The target is a PqqD family protein from Gammaproteobacteria incertae sedis, and the binder is a 120-residue nanobody.

Target sequence: MKMDLDKTKYFFRIVPFNAEGEQISVIDVLENFSANELDAWLGTVVALADGQHTVQELFDHLGGHYEAGPPESFETTLGSVFDRLLEAEVIRLGDEQVELPEYLAVPFNLQERETAIESMVSDGYITQEHLTKH

Starting nanobody: QVQLQESGGGLVQAGGSLRLSCAASGSSLSIIIMGWYRQAPGKQRELVAAILSNGRAIYANSVKGRFTISRDNAANTVYLQMNSLKPEDTAVYYCNVLALTSNGLIYQYWGQGTQVTVSS

Predicted complex (target, then binder):
């Protein structure tokens, strides 16, 4: 069942992401850090999911790019993008601003990999057992 | 399209200072992340510092306490103040920008790079 999107909530990434030119990908840390490419709408929401903005602020920001106002399907399309990202556990909603750990705040492919992984283990984001088993 | 104009590199003695600048210009855009990366010969490009739109700064461990990143949001310009420079800081320094452009798409842009050489 599709849930009603509470646009007063802040939205934030809960997985790492890569940025390579125009391509945004999400990183599956449990599948050997494999990258999953996103289409442009999904990638845009993920890239903007910094925990510092509400869903409504995102709708207003993207909707403001249309000179004559957004098309009728804009609300439904962007809402569907959010539903997909929430169901896939790529983003989460919260009542307050969230300060992301560095490995989620900056594109993963632009960070020092070993340092980022050490922080993930230290924070309990992944376990050492996962790393040794592959 | 976004264009990046880097400046401020050069030759400096160990213990000296340099200030790098990178100005982003182009179509209407929302800059999400600005940062500095560096690459020494034979090494992979590595993060030096990044600054988020809200002013939060992130630094590589090797530069913490010596380098300061800042941004001027009105000018879409990022700065890197590099103090207490060491020979191991010698590298080409690259500006990187992640931006939402007027097309509604996310793009990552790299500058051409500016050489920083620290002599002992």
């Amino acid at each position: 069942m599709k849930m009603d999107l509470d646009k007063t909530k802040y939205f934030f990434r809960i997985v790492p992401f890569n940025a390579e030119g125009e391509q945004i990908s999400v990183i599956d840390v449990l599948e050997n850090f494999s990258a999953n490419e996103l289409d442009a709408w999904l990638g845009t929401v993920v890239a903007l999911a910094d925990g510092q903005h509400t869903v409504q602020e995102l709708f207003d920001h993207l909707g403001g790019h249309y000179e004559a106002g957004p098309p009728e399907s804009f609300e439904t399309t962007l809402g569907s993008v959010f539903d997909r990202l929430l169901e896939a556990e790529v983003i989460r909603l919260g009542d307050e601003q969230v300060e992301l750990p560095e490995y989620l705040a900056v594109p993963f492919n632009l960070q020092e990999r070993e340092t980022a992984i050490e922080s993930m283990v230290s924070d309990g984001y992944i376990t050492q057992e996962h790393l040794t088993k592959h | 399209q976004v264009q990046l104009q880097e400046s401020g590199g050069g030759l400096v003695q160990a213990g000296g200072s340099l200030r790098l600048s990178c100005a982003a210009s182009g179509s209407s855009l929302s800059i999400i992340i600005m940062g500095w990366y560096r690459q020494a010969p034979g090494k992979q490009r590595e993060l030096v510092a990044a600054i988020l739109s809200n002013g939060r700064a992130i630094y590589a461990n090797s530069v913490k306490g010596r380098f300061t990143i800042s941004r001027d949001n009105a000018a879409n310009t990022v700065y890197l103040q590099m103090n207490s420079l060491k020979p191991e800081d010698t590298a080409v320094y690259y500006c990187n920008v992640l931006a939402l452009t007027s097309n509604g798409l996310i793009y990552q842009y790299w500058g051409q790079g500016t050489q920083v050489t620290v002599s002992s």

Numbering runs sequentially along each chain, without an antibody scheme. The target's site spans the strands and turn from F17 to I24, helical stretches around T44 and H65, and a region from E99 to T115. All structures and binding effects here are computed rather than measured.

## Variant 1: I58F

Predicted affinity improves after I58F in CDR2. Isoleucine packs only against target E102, whereas phenylalanine also reaches A105 and V106. Covering this nonpolar patch probably outweighs the loss of the salt bridge between binder R56 and target E99. The mutation is carried forward.

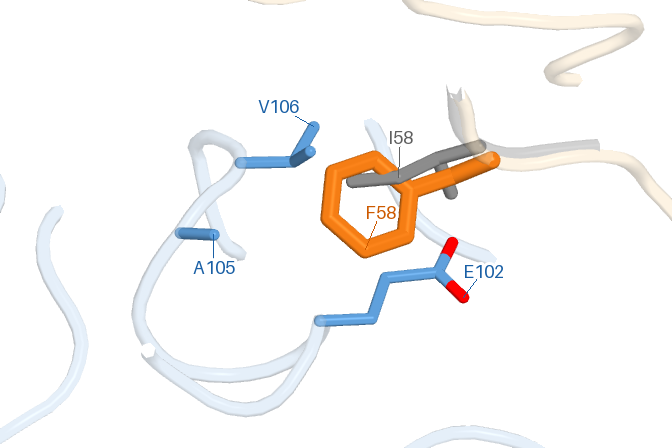
I58F beside target E102, A105 and V106, with the old side chain gray, the new one orange and target residues blue. In every panel, a dashed line is a polar contact in that particular model; some don't hold up in repeat predictions, and the text doesn't count them.

## Variant 2: N96I

In the modelled complex, the N96I variant binds far less favorably than the best design so far. This CDR3 asparagine only grazes target L110. Isoleucine packs against it, but framework W110 of the binder loses its own contact with that leucine. The new contact may displace a more useful one, and the return of the binder's R56 salt bridge does not compensate.

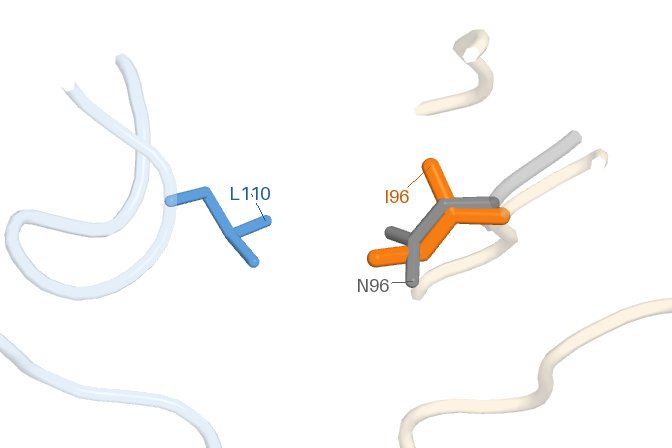
N96I beside target L110.

## Variant 3: Q108N

Q108N in CDR3 makes little difference to predicted binding. The shorter amide trades a hydrogen bond to the backbone of target A19 for packing on that residue, and stops packing against G21. Its backbone hydrogen bond with target G21 survives, which may explain the tolerance. The binder keeps Q108.

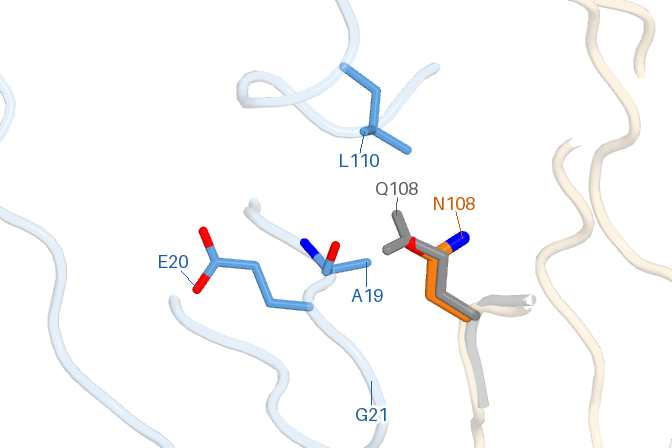
Q108N among target A19, E20, G21 and L110.

## Variant 4: S30T and N96V

Consider S30T in CDR1 with N96V in CDR3. Predicted affinity falls far below that of the best design so far. Threonine packs against and hydrogen-bonds to target H61, which serine only brushes, while valine finds no steady partner. Neither mutation is isolated, though the N96I result suggests that branched nonpolar side chains suit binder position 96 poorly.

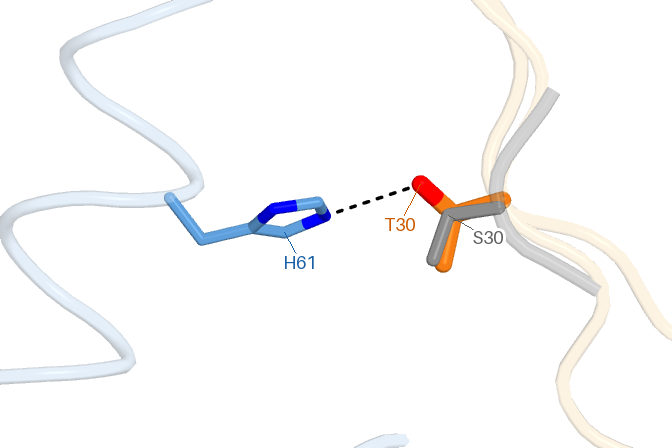
S30T beside target H61.

## Variant 5: I32A and L98F

After I32A in CDR1 and L98F in CDR3, the binder is expected to bind much more loosely. Beforehand, I32 rests on target L48 and L98 on target F17. The variant cannot be placed reliably, so its contacts are unknown. Alanine may leave a gap, or phenylalanine may crowd its neighbors.

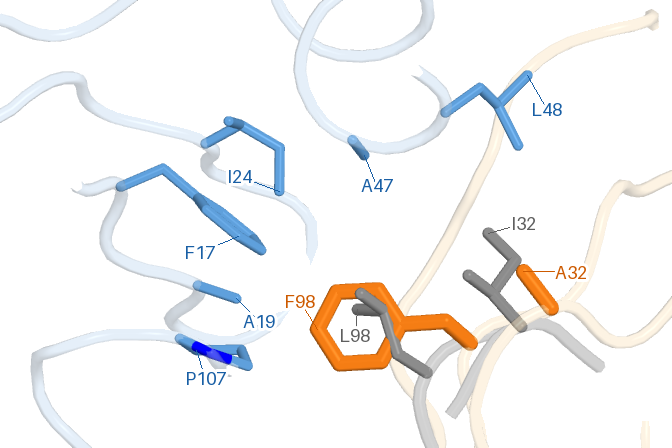
I32A and L98F with target residues including F17 and L48.

## Variant 6: I106Q

Computed affinity drops sharply after I106Q. This CDR3 isoleucine sits against target I24, T44, A47 and L48, a largely nonpolar pocket. Glutamine gains packing with target E22 and a hydrogen bond to its backbone, but gives up T44 and L48. A polar amide appears to be a poor replacement for hydrocarbon here.

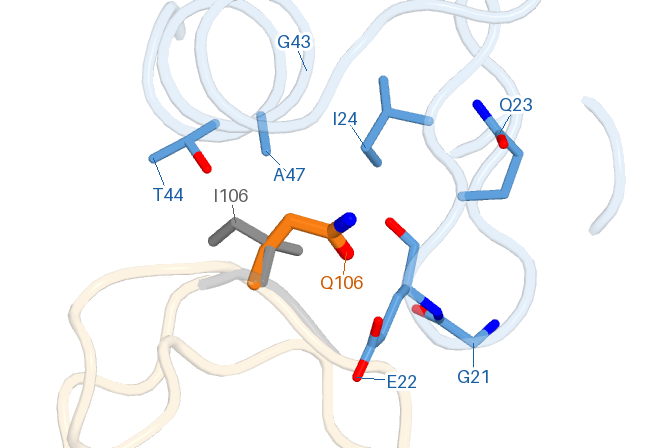
I106Q with target residues including E22, I24, T44 and A47.

## Variant 7: S102P

The S102P variant is modelled to bind less favorably than the best design so far. The backbone of this CDR3 serine hydrogen-bonds to target H65, whereas proline hardly meets it. Proline lacks an amide hydrogen and restricts loop shape, and either property could cost the bond. A new hydrogen bond from binder S30 to target H61 does not make up the difference.

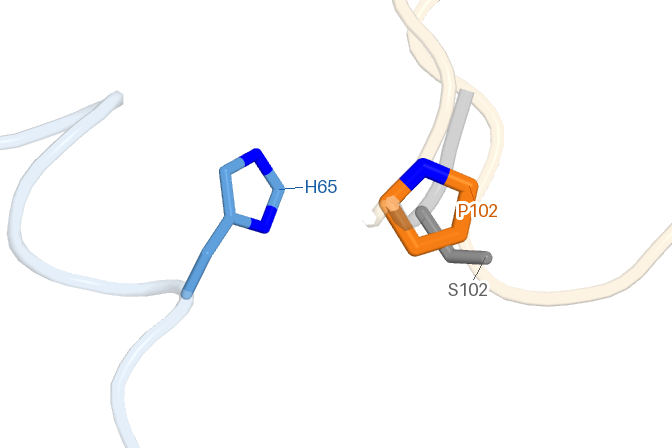
S102P beside target H65.

## Variant 8: S30K

S30K in CDR1 makes predicted binding weaker. Lysine packs against target H61, where serine makes only glancing contact, so the contacts do not explain the decline.

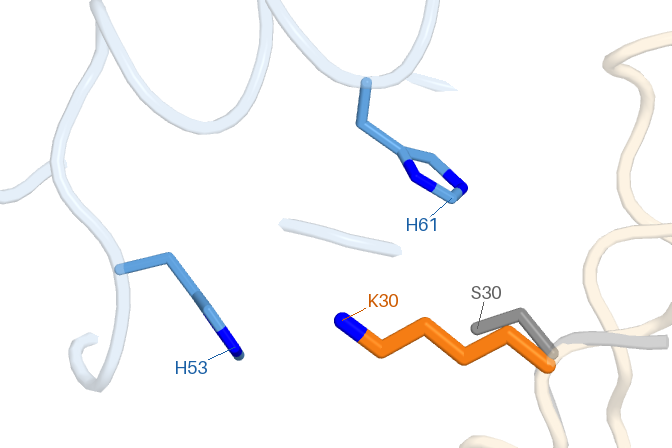
S30K near target H53 and H61.

## Variant 9: F58P and G104E

Take F58P in CDR2 together with G104E in CDR3. Predicted affinity is greatly lowered. Proline keeps target E102 but loses A105 and V106, and binder L98 leaves target F17. Where glycine only skims the surface, glutamate makes a backbone hydrogen bond to target T44 and packs against L62, H65 and Y66. Losing the aromatic ring, partly burying a charge, or both could be responsible.

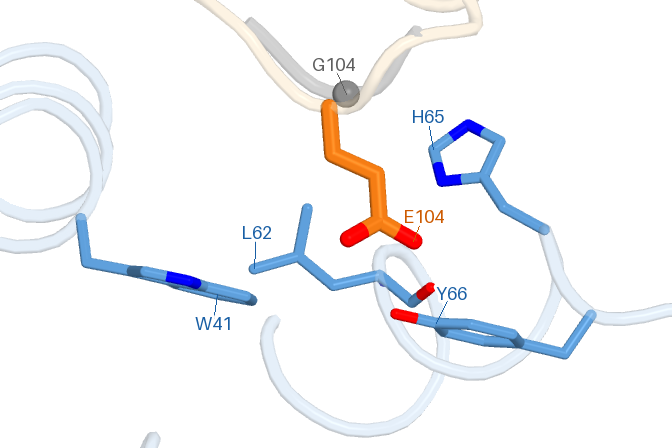
G104E among target W41, L62, H65 and Y66.

## Variant 10: L52G

After L52G in CDR2, the binder is predicted to bind far more loosely. Leucine makes only marginal contact with target A105, and glycine makes no lasting contact. Elsewhere, binder I106 loses target L48 while other contacts form. These shifts do not readily explain so large a loss, and the leucine may instead support the binder's loop shape.

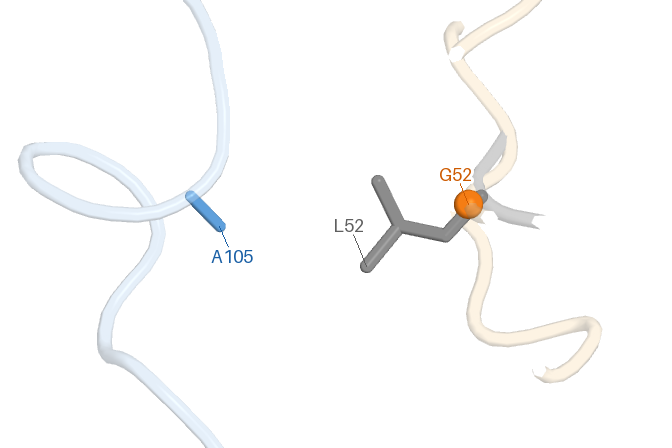
L52G near target A105.

## Variant 11: F58N

Modelled affinity is much reduced after F58N. The CDR2 ring that covers target E102, A105 and V106 becomes a small polar amide, and no dependable bound structure emerges. Together with the isoleucine comparison, this suggests that the position favors a large nonpolar side chain.

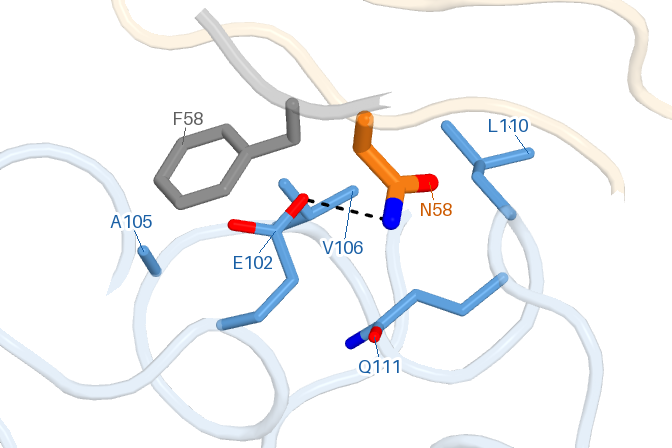
F58N with target residues including E102, A105 and V106.

## Variant 12: L98F and I106P

In the computed complex, the variant with L98F and I106P, both in CDR3, binds much less favorably than the best design so far. Phenylalanine keeps target F17 and spreads onto A19, I24 and A47. Proline retains target I24, T44 and A47 but loses L48. The ring may crowd this shared pocket, or proline may distort the backbone. L98F never appears alone, so its own effect is uncertain.

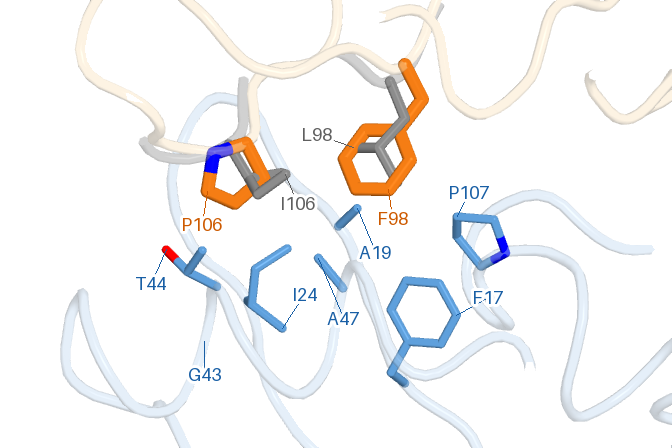
L98F and I106P with target residues including F17, I24, T44 and A47.

## Variant 13: T101L

T101L in CDR3 makes predicted binding stronger. Both threonine and leucine merely brush target H65, so direct contact does not explain the gain. Binder Y107 acquires a hydrogen bond to target E22, perhaps because the loop settles differently. T101L joins I58F in the best design so far.

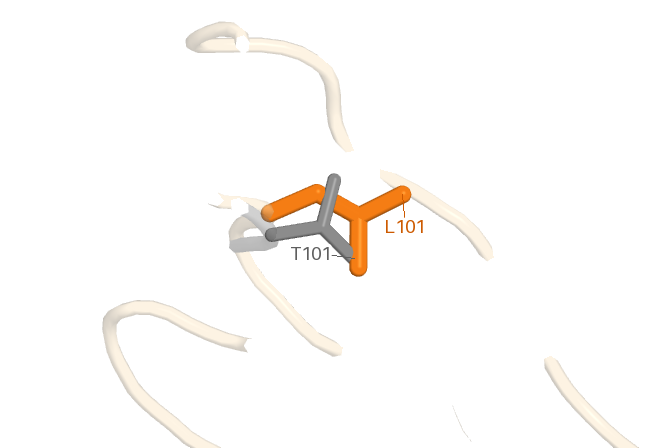
T101L, with no target residue close enough to draw.

## Variant 14: G104L and L105R

Consider G104L and L105R, neighbors in CDR3. Relative to the best design so far, predicted affinity is raised. Binder G104 by now has a backbone hydrogen bond to target T44, and leucine keeps it while adding packing against L62, H65 and Y66. Binder R105 lies against target A40, as L105 does before it.

Binder L100 loses contact with target L62, and the binder's Y107 hydrogen bond disappears, but its Q108 gains one to the backbone of target G21. Filling the space beside the target's leucine and aromatic rings is a plausible source of the gain, although neither mutation is tested alone. Both are carried forward.

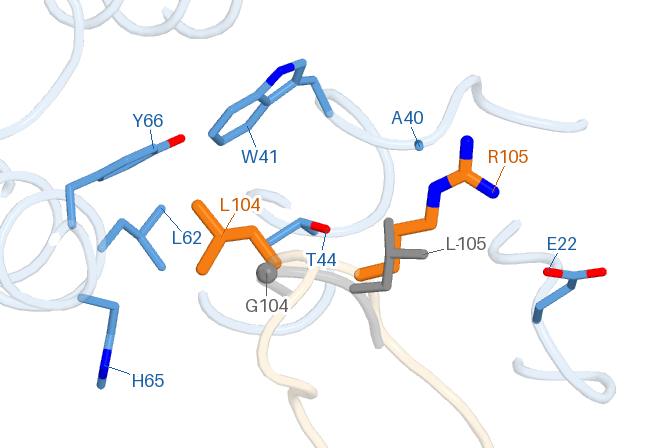
G104L and L105R with target residues including A40, T44, L62, H65 and Y66.

## Variant 15: S30A and L98V

After S30A in CDR1 and L98V in CDR3, the binder is expected to bind about as before. Alanine gives up a faint contact with target H61. The shorter valine loses target F17 and only grazes A19 and P107. Gains elsewhere may compensate: binder Y37 hydrogen-bonds to the backbone of target L110, and binder I106 reaches target L48. Neither mutation is kept.

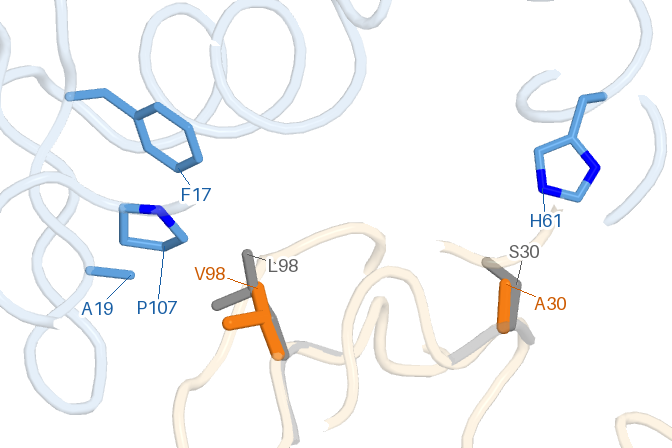
S30A and L98V with target F17, A19, H61 and P107.

## Variant 16: L29H

Predicted affinity is essentially unchanged after L29H in CDR1. Leucine packs against target H65, while histidine has no stable contact, suggesting that this packing contributes little. The binder keeps L29.

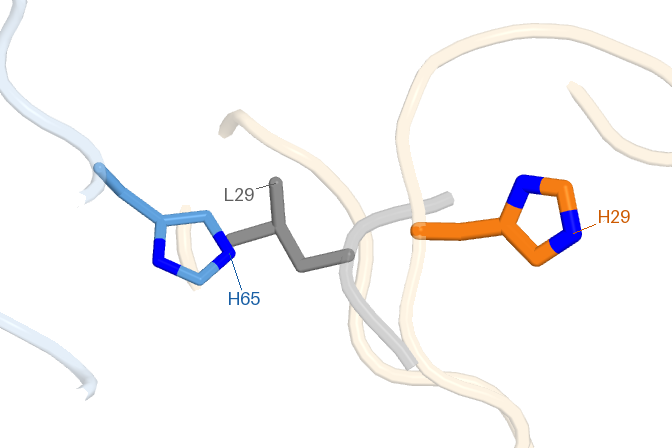
L29H near target H65.

## What the target favors

The best design overall carries I58F, T101L, G104L and L105R. Its interface is modelled with confidence, and its predicted binding is far better than that of the starting nanobody.

Final sequence: QVQLQESGGGLVQAGGSLRLSCAASGSSLSIIIMGWYRQAPGKQRELVAAILSNGRAFYANSVKGRFTISRDNAANTVYLQMNSLKPEDTAVYYCNVLALLSNLRIYQYWGQGTQVTVSS

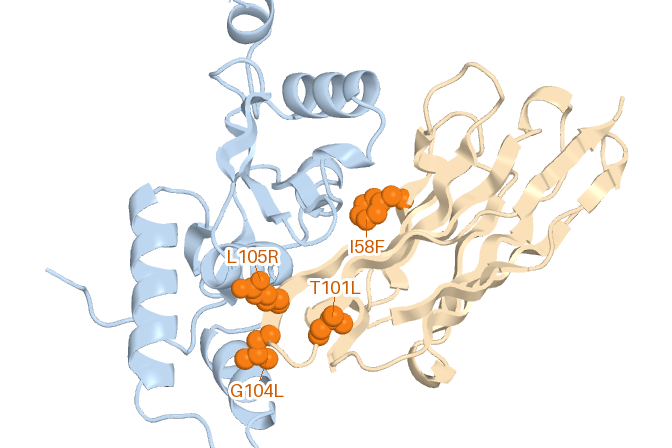
The final complex, with the target pale blue, the binder pale orange and side chains that differ from the start as orange spheres.

The predictions favor nonpolar packing at three binder positions: an aromatic ring at 58 over target E102, A105 and V106, an isoleucine at 106 against target I24, T44 and A47, and probably a leucine at 104, tested alongside R105, against target L62, H65 and Y66. Around these, binder I32 and L98 meet target L48 and F17, and framework Y37 and W110 meet target L110. Polar contacts complete the modelled interface: binder R56 again forms its salt bridge with target E99, and binder position 108, as glutamine or asparagine, pairs backbones with target G21.

The predictions argue against small polar residues at binder position 58, glutamine at 106, glycine at 52, lysine at 30 and branched nonpolar residues at 96. Every variant that introduces proline also fares worse, though only S102P isolates it. An added contact is no guarantee of better predicted binding, especially when it disturbs the packing already in place.